# Designing a minibinder against an Hsp90 ATPase activator homologue domain

The target is the Activator of Hsp90 ATPase homologue 1/2-like C-terminal domain-containing protein from Paenibacillaceae.

Target sequence: MVTERITGQTAAAGFQIGVRKTLAATREQLWNWLLSRQGLGHWLGELDELPLESGLRYETEEGVTGEVRVVKLQEQLRLTWQPPGWLAPSTVQIRLLAAAEDKTTLSFHQEKLRDAAARERMKQRWEAAIAAAQAAVTEMNG

Starting binder, 94 residues: MFSEEEIARLASLSLEEFRAEVRERREAGERGPMSYMEAADELDRLADEGRAGSPAFRRLFAELLLLAADNDGDEELLEEFYEDFRRWYRRYFQ

Structure prediction before any mutation:
Amino acid sequence: MVTERITGQTAAAGFQIGVRKTLAATREQLWNWLLSRQGLGHWLGELDELPLESGLRYETEEGVTGEVRVVKLQEQLRLTWQPPGWLAPSTVQIRLLAAAEDKTTLSFHQEKLRDAAARERMKQRWEAAIAAAQAAVTEMNG
Amino acid sequence: MFSEEEIARLASLSLEEFRAEVRERREAGERGPMSYMEAADELDRLADEGRAGSPAFRRLFAELLLLAADNDGDEELLEEFYEDFRRWYRRYFQ
Repeated sequence: MVTERITGQTAAAGFQIGVRKTLAATREQLWNWLLSRQGLGHWLGELDELPLESGLRYETEEGVTGEVRVVKLQEQLRLTWQPPGWLAPSTVQIRLLAAAEDKTTLSFHQEKLRDAAARERMKQRWEAAIAAAQAAVTEMNG
Repeated sequence: MFSEEEIARLASLSLEEFRAEVRERREAGERGPMSYMEAADELDRLADEGRAGSPAFRRLFAELLLLAADNDGDEELLEEFYEDFRRWYRRYFQ
């Protein structure tokens, strides 16, 4: 880094971040957790239920707003994500990628972040969300 | 813009060769007009319209490689893009 090109910066996508991990869980287990109230609180924000239809909007208790863009059941969710104070929304994509029998890669990809500091904060948020998913999966399988 | 032969070549790369290709294109300043997610959405839309394999679809598929090059230093995104590229190639070009 440390030039006019900064890690994760692109002309069209703004800053981007990707965080992923393979978990000992099925796509169904992770999908259900991600959309549960508990799971939503770890990655999206405090919300009782996320609408699962393209074009519908949501707002969390913290004031995060967005629009659902893609729903592919047990495979992919994409939505815009704009916390209070941001001038423009980002786009967050979650994917569940089959890695092996009963193992799934949980992947977060975010585009249109304003700067490197936002990218770093979001990296930490997605890492924490994956840790929470891992803890939940461990409890389910225990 | 990539020919069919170039697309096939790129789809045959190992992950390490893909990384080198992305780094080279990034250093050359090559950039697409869309974000990766926007291009992926358009690719899916063209396929849903029965236009997988059309010239527009092929052009957009090649654009995804250029958009992967816009991912400076994020190894996890790069691997995800590599997996996507190969999956889409197998689905739409075989």

Every structure and binding effect described here is computed, not measured.

## Mutant 1

What does D72H/L77K/R87F do to the starting binder? Predicted binding is reduced. In helix 5, L77 lies against target strand residues Q16, I17, G18 and H109. Lysine hydrogen-bonds to Q16 and H109 but gives up the others, suggesting that a charge suits this patch poorly. Loop residue H72 stays clear of the target, while F87 meets target R95 and L97. The start remains the incumbent.

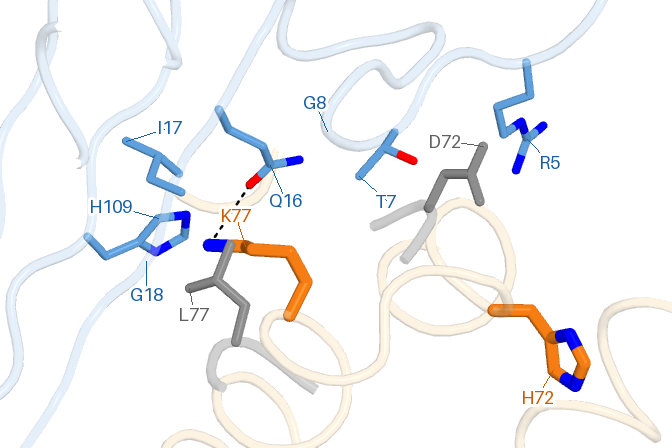
L77K and D72H near target R5, Q16 and H109, with old side chains gray, new ones orange and target residues blue. Dashes in these pictures mark polar contacts in a single prediction; the text follows the consensus of the predictions, so the two can differ.

## Mutant 2

How does E63L/L77E/E83R fare? It brings a large predicted loss. The binder repositions, E77 only grazes the leucine's patch, and R83 forfeits a salt bridge to target R20. Position 63 contacts the target in neither form. Both charges at 77 have now accompanied losses, though neither was tested alone.

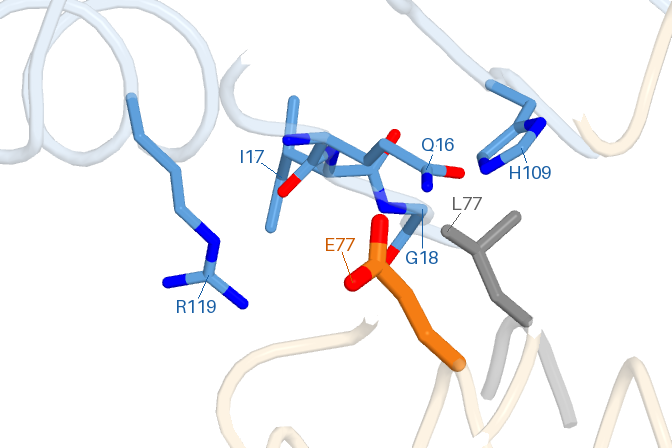
L77E beside target Q16, I17, G18 and H109.

## Mutant 3

What follows from E79Y/F81R/E83H, all in helix 5? Predicted binding is improved. Y79 rests against target R20, which the glutamate hardly reached; aromatic rings pair well with arginine. R81 replaces the phenylalanine's contact with target H109 by hydrogen bonds to H109 and Q16. H83 surrenders the R20 salt bridge, but as the binder resettles, its D41 gains one with target R69. All three swaps pass into the new incumbent.

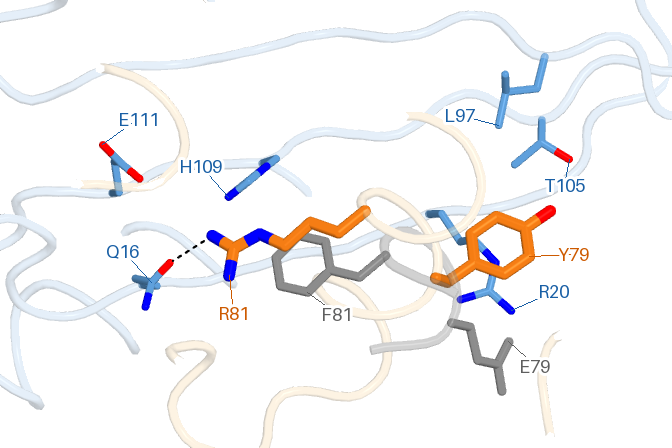
F81R and E79Y with target Q16, R20 and H109.

## Mutant 4

How does D74S/Y79E compare? The calculation disfavors it. Serine in the loop loses the salt bridge to target R119, and E79 loses the ring's contact with target R20. In the altered placement, binder D72 takes over R119, apparently without making up the deficit.

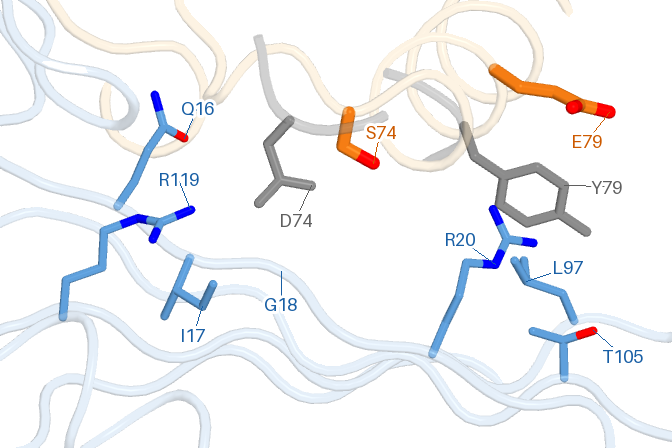
D74S and Y79E with target R20 and R119.

## Mutant 5

What is the effect of P33E/D44S/E76K? It is predicted to be deleterious. S44, in helix 3, loses salt bridges to target K72 and R78, while K76, in helix 5, puts a positive charge where an acid paired with target R20. These losses probably outweigh the new backbone hydrogen bond from loop residue E33 to target A11.

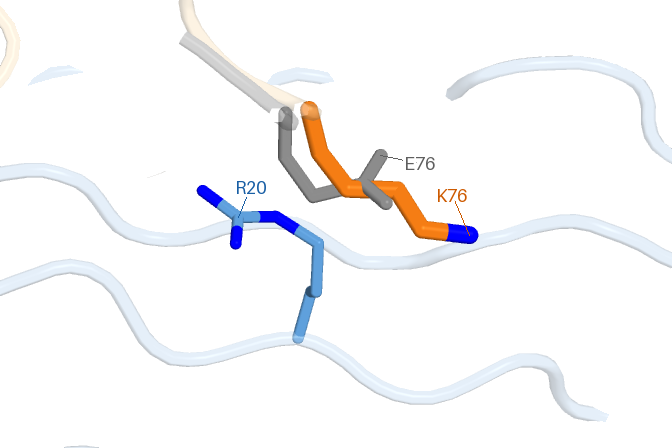
E76K beside target R20, with the old binder overlaid on the new pose.

## Mutant 6

Where does D72N/E80M/R87E lead? To a predicted gain. N72 hydrogen-bonds to the backbone of target R5 and I6, whereas the aspartate only skimmed the surface. In helix 5, M80 trades a salt bridge with target R95 for nonpolar contact with S107 and H109. E87 removes a positive charge beside target R95, although it sits near the acidic E75. The binder also moves, so no swap can claim the credit. This mutant becomes the incumbent.

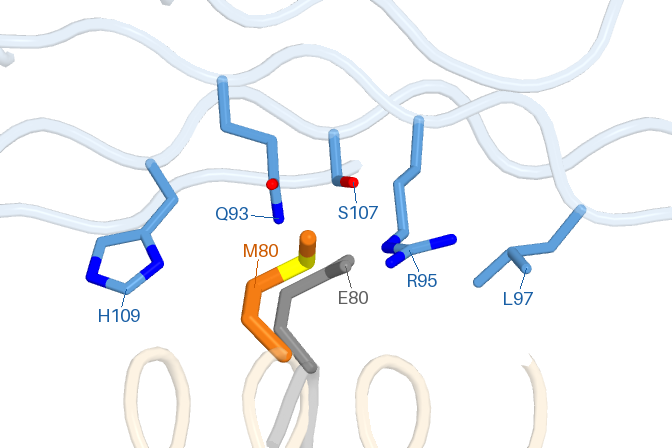
E80M among target R95, S107 and H109.

## Mutant 7

What happens with E38Y/Y79Q/H83F? Predicted binding falls sharply. Y38, in helix 3, cannot keep the salt bridge to target K112, and Q79 retains little of the tyrosine's contact with target R20 and L97. F83 touches both residues, but a ring there seems insufficient compensation.

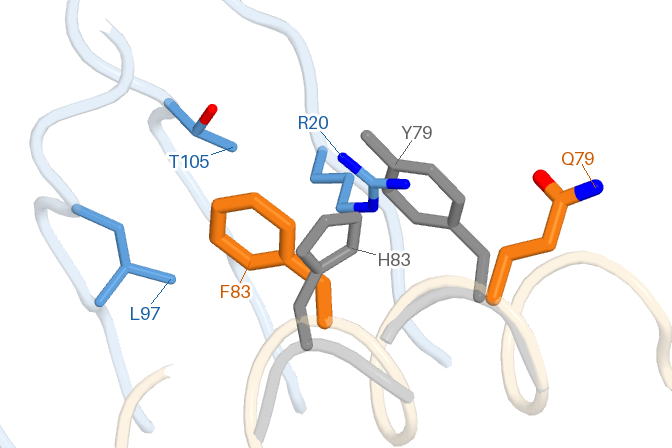
H83F and Y79Q near target R20 and L97, with the old binder overlaid on the new pose.

## Mutant 8

What about E76D/Y79F? Predicted binding is essentially unchanged. D76 still pairs with target R20, and F79 still covers R20 and L97, also reaching T105. The charge and ring seem to matter more than the acid's length or the hydroxyl. The incumbent stays.

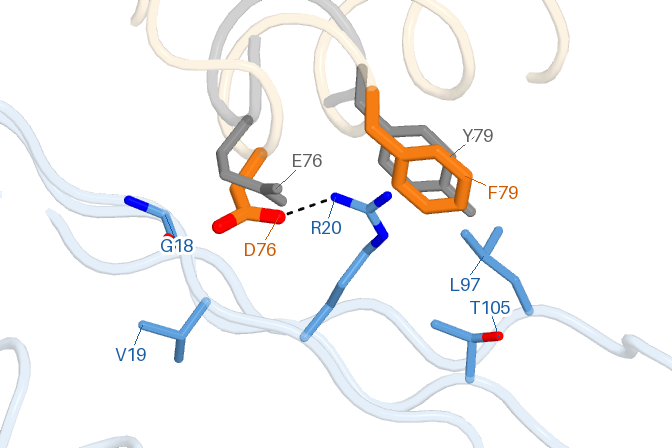
E76D and Y79F with target G18, R20, L97 and T105.

## Mutant 9

How does S35N/Y92L perform? It is far inferior by the score. In the loop before helix 3, S35 touches target A12 and A13 and hydrogen-bonds to E111; asparagine keeps only A13. Y92, late in helix 5, merely brushes target K72, so any cost of replacing it may be indirect.

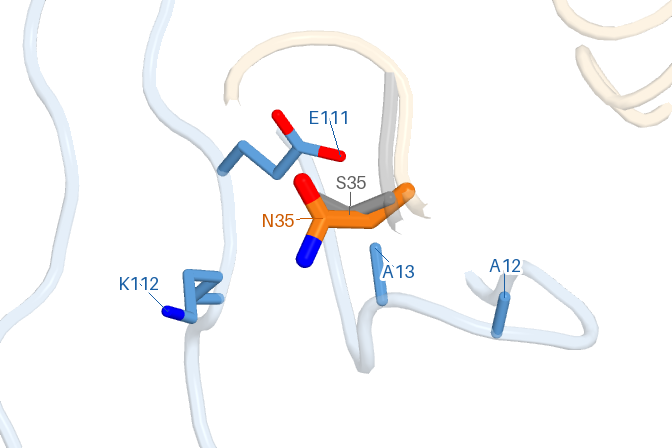
S35N near target A12, A13 and E111.

## Mutant 10

What comes of D41W/N72Y? The calculation strongly disfavors it. D41, in helix 3, forms salt bridges with target R69 and R78. Tryptophan touches R69 and bonds to its backbone, but cannot offset either charge. Y72 loses the asparagine's hold on the target's N-terminal loop. Both sites appear to prefer compact polar groups.

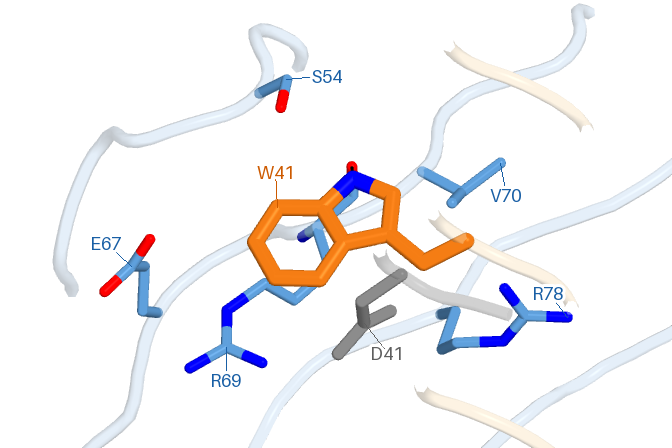
D41W beside target R69 and R78.

## Mutant 11

How is D41E/M80A/D84N rated? Predicted binding is greatly reduced. E41 preserves the pairing with target R69 and R78, which points suspicion at helix 5. There, A80 is too short to cover target S107 and H109. N84 loses the hydrogen bond to target Q93 and turns the R95 salt bridge into a hydrogen bond.

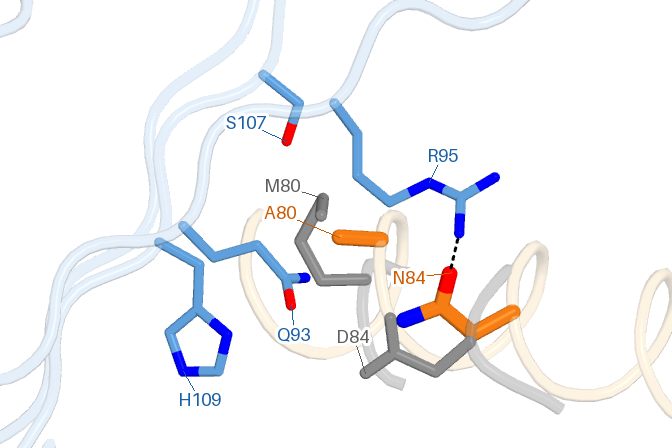
M80A and D84N with target Q93, R95, S107 and H109.

## Mutant 12

What does M37R/H83M yield? A large predicted loss. M37, in helix 3, sits against target T91, H109 and E111. Arginine adds hydrogen bonds to target Q93 and H109 but brings its charge close to R78. Since M83 keeps the histidine's contact with target L97, repulsion at 37 is the likelier cause.

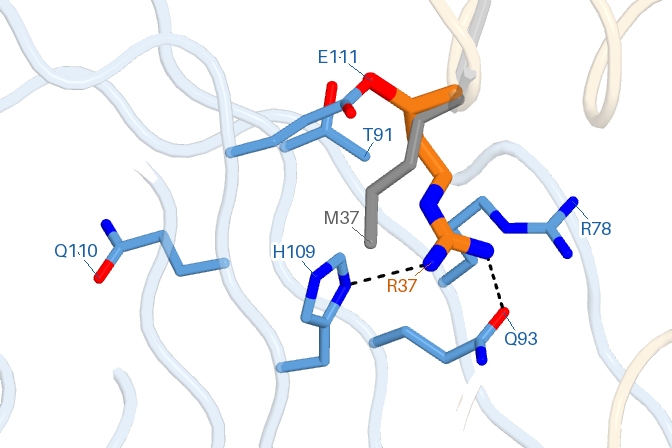
M37R among target R78, T91, Q93, H109 and E111.

## Mutant 13

How does M34F/S35P/A40L turn out? It is inferior by the score. Proline touches target K112 but, like asparagine earlier, loses the serine's hydrogen bond to E111. Loop residue F34 only skims the target, and L40 in helix 3 gains contact with target R78, apparently too little to compensate.

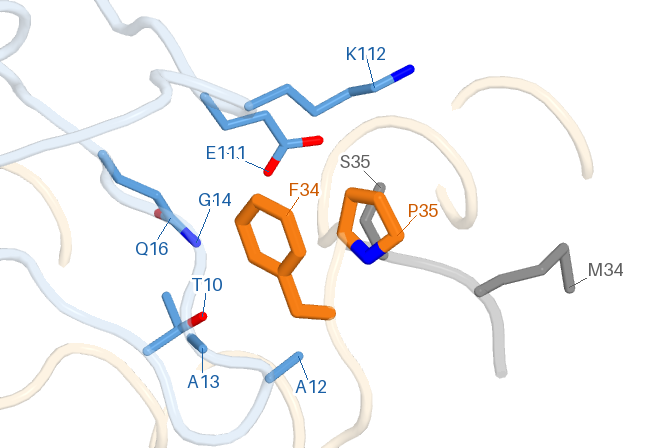
S35P and M34F near target A12, A13, E111 and K112.

## Mutant 14

What do the conservative swaps E38D/D41E/N72Q do? They reduce predicted binding. D38 keeps the salt bridge to target K112 but fits less closely. E41 this time pairs with target R69 and not R78. Q72 still touches target R5 but loses the backbone hydrogen bonds. Side-chain length seems to matter somewhere in this set.

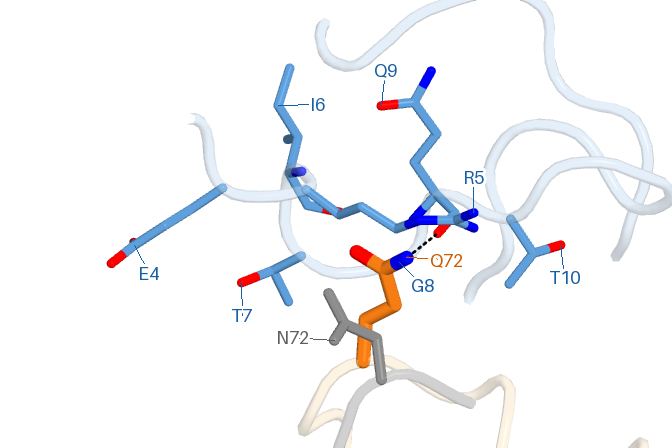
N72Q beside target R5, I6 and T7.

## Mutant 15

What is the verdict on L77Y/D84E/Y92E? It is predicted to be strongly deleterious. As the binder shifts, Y77 leaves target Q16 and I17 for G18 and R20, hydrogen-bonding to H109. E84, though still acidic, loses the bonds to target Q93 and R95. E92 makes no lasting contact.

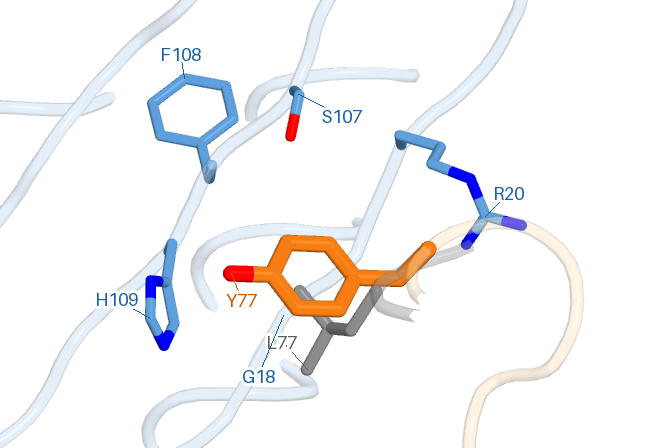
L77Y near target G18, R20 and H109, with the old binder overlaid on the new pose.

## Mutant 16

How does D84Q/Y92H measure up? Predicted binding drops steeply. Neither new side chain engages the target, and the binder is displaced. Losing the aspartate's bonds to target Q93 and R95 is a plausible cause. However, every replacement of Y92 has also come with a large loss, which its faint contact does not explain.

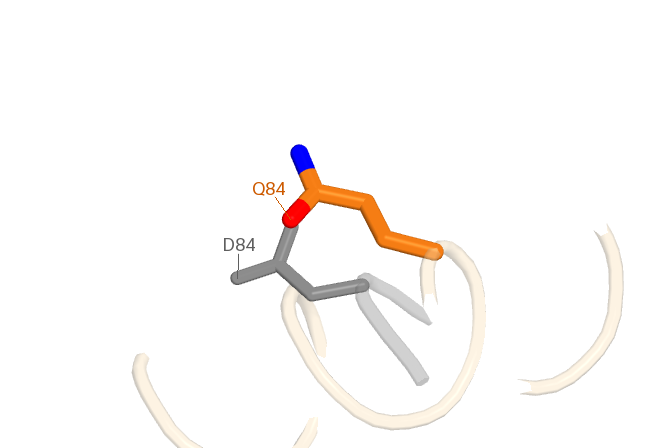
D84Q, with no target residue close enough to be drawn.

## Mutant 17

What results from D44V/W88D? A predicted loss. Valine gives up the salt bridge to target R78, as serine did, and scarcely reaches V70. Position 88, in helix 5, is marginal to the interface either way, yet nearby binder R91 loses its contacts with target K72 and E75.

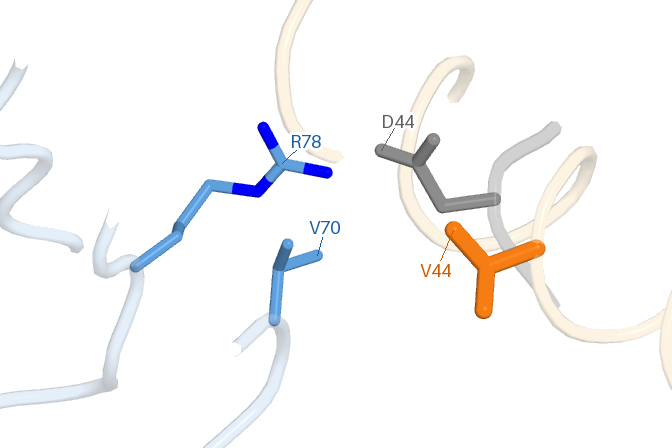
D44V beside target V70 and R78.

## Mutant 18

How is E38D/E76I/R91L judged? The calculation disfavors it. I76 lies along target G18, V19 and R20 but cannot form the salt bridge. L91, in helix 5, loses the arginine's bonds to target E75 and Q76, and D38 again fits target K112 less closely. Nonpolar side chains seem poor substitutes for these charge pairs.

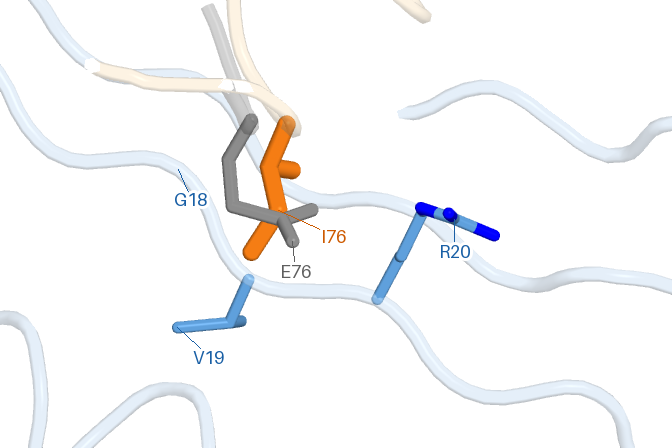
E76I along target G18, V19 and R20.

## Mutant 19

What does A28R/M37F bring? It is predicted to be beneficial. F37 keeps the methionine's contacts with target T91, H109 and E111 and extends to R78 and Q93, filling the site without adding charge. Position 28, in helix 2, contacts the target in neither form, so the ring is the probable source of the gain. Both swaps join the incumbent.

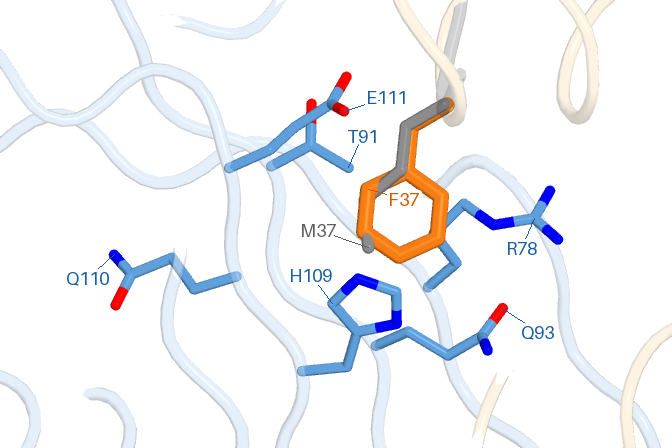
M37F among target R78, T91, Q93, H109 and E111.

## The resulting design

Mutant 19 is the best overall, carrying A28R/M37F/D72N/E79Y/E80M/F81R/E83H/R87E. Its predicted binding is greatly improved over the start, and its interface is modelled with confidence.

Final sequence: MFSEEEIARLASLSLEEFRAEVRERRERGERGPMSYFEAADELDRLADEGRAGSPAFRRLFAELLLLAADNNGDEELLYMRYHDFREWYRRYFQ

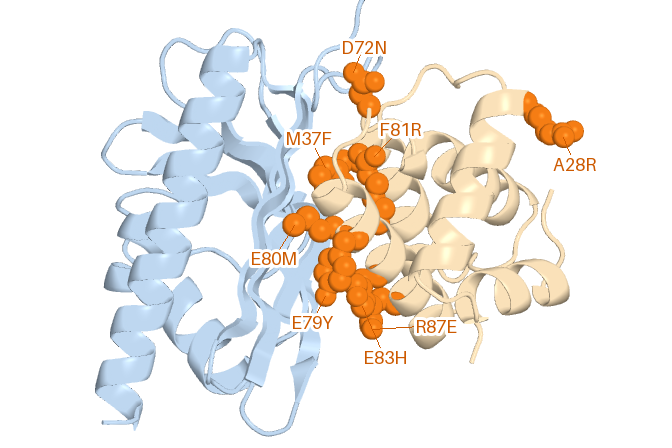
The final complex, with the target pale blue, the binder pale orange and side chains that differ from the start as orange spheres.

## What the predictions favor

Helices 3 and 5 carry most of the interface. Because swaps were always combined, preferences at single positions are inferences.

Around target H109, the predictions favor uncharged bulk: phenylalanine at binder position 37, leucine at 77 and methionine at 80. An aromatic ring suits 79, against target R20.

The target's basic residues call for acids on the binder: E38 for K112, D41 for R69 and R78, D44 for R78, D74 for R119, either acid at 76 for R20, and D84 for R95. Binder R91 supplies the opposite charge for target E75.

Hydrogen bonds complete the fit, from binder S35 to target E111, N72 to the backbone of the target's N-terminal loop, and R81 to target Q16.

The predictions argue against arginine at 37, charge at 77, shrinking 80, neutralizing the paired acids, lengthening 72 or 84, and replacing S35. Y92 is also best kept, although its role is unexplained.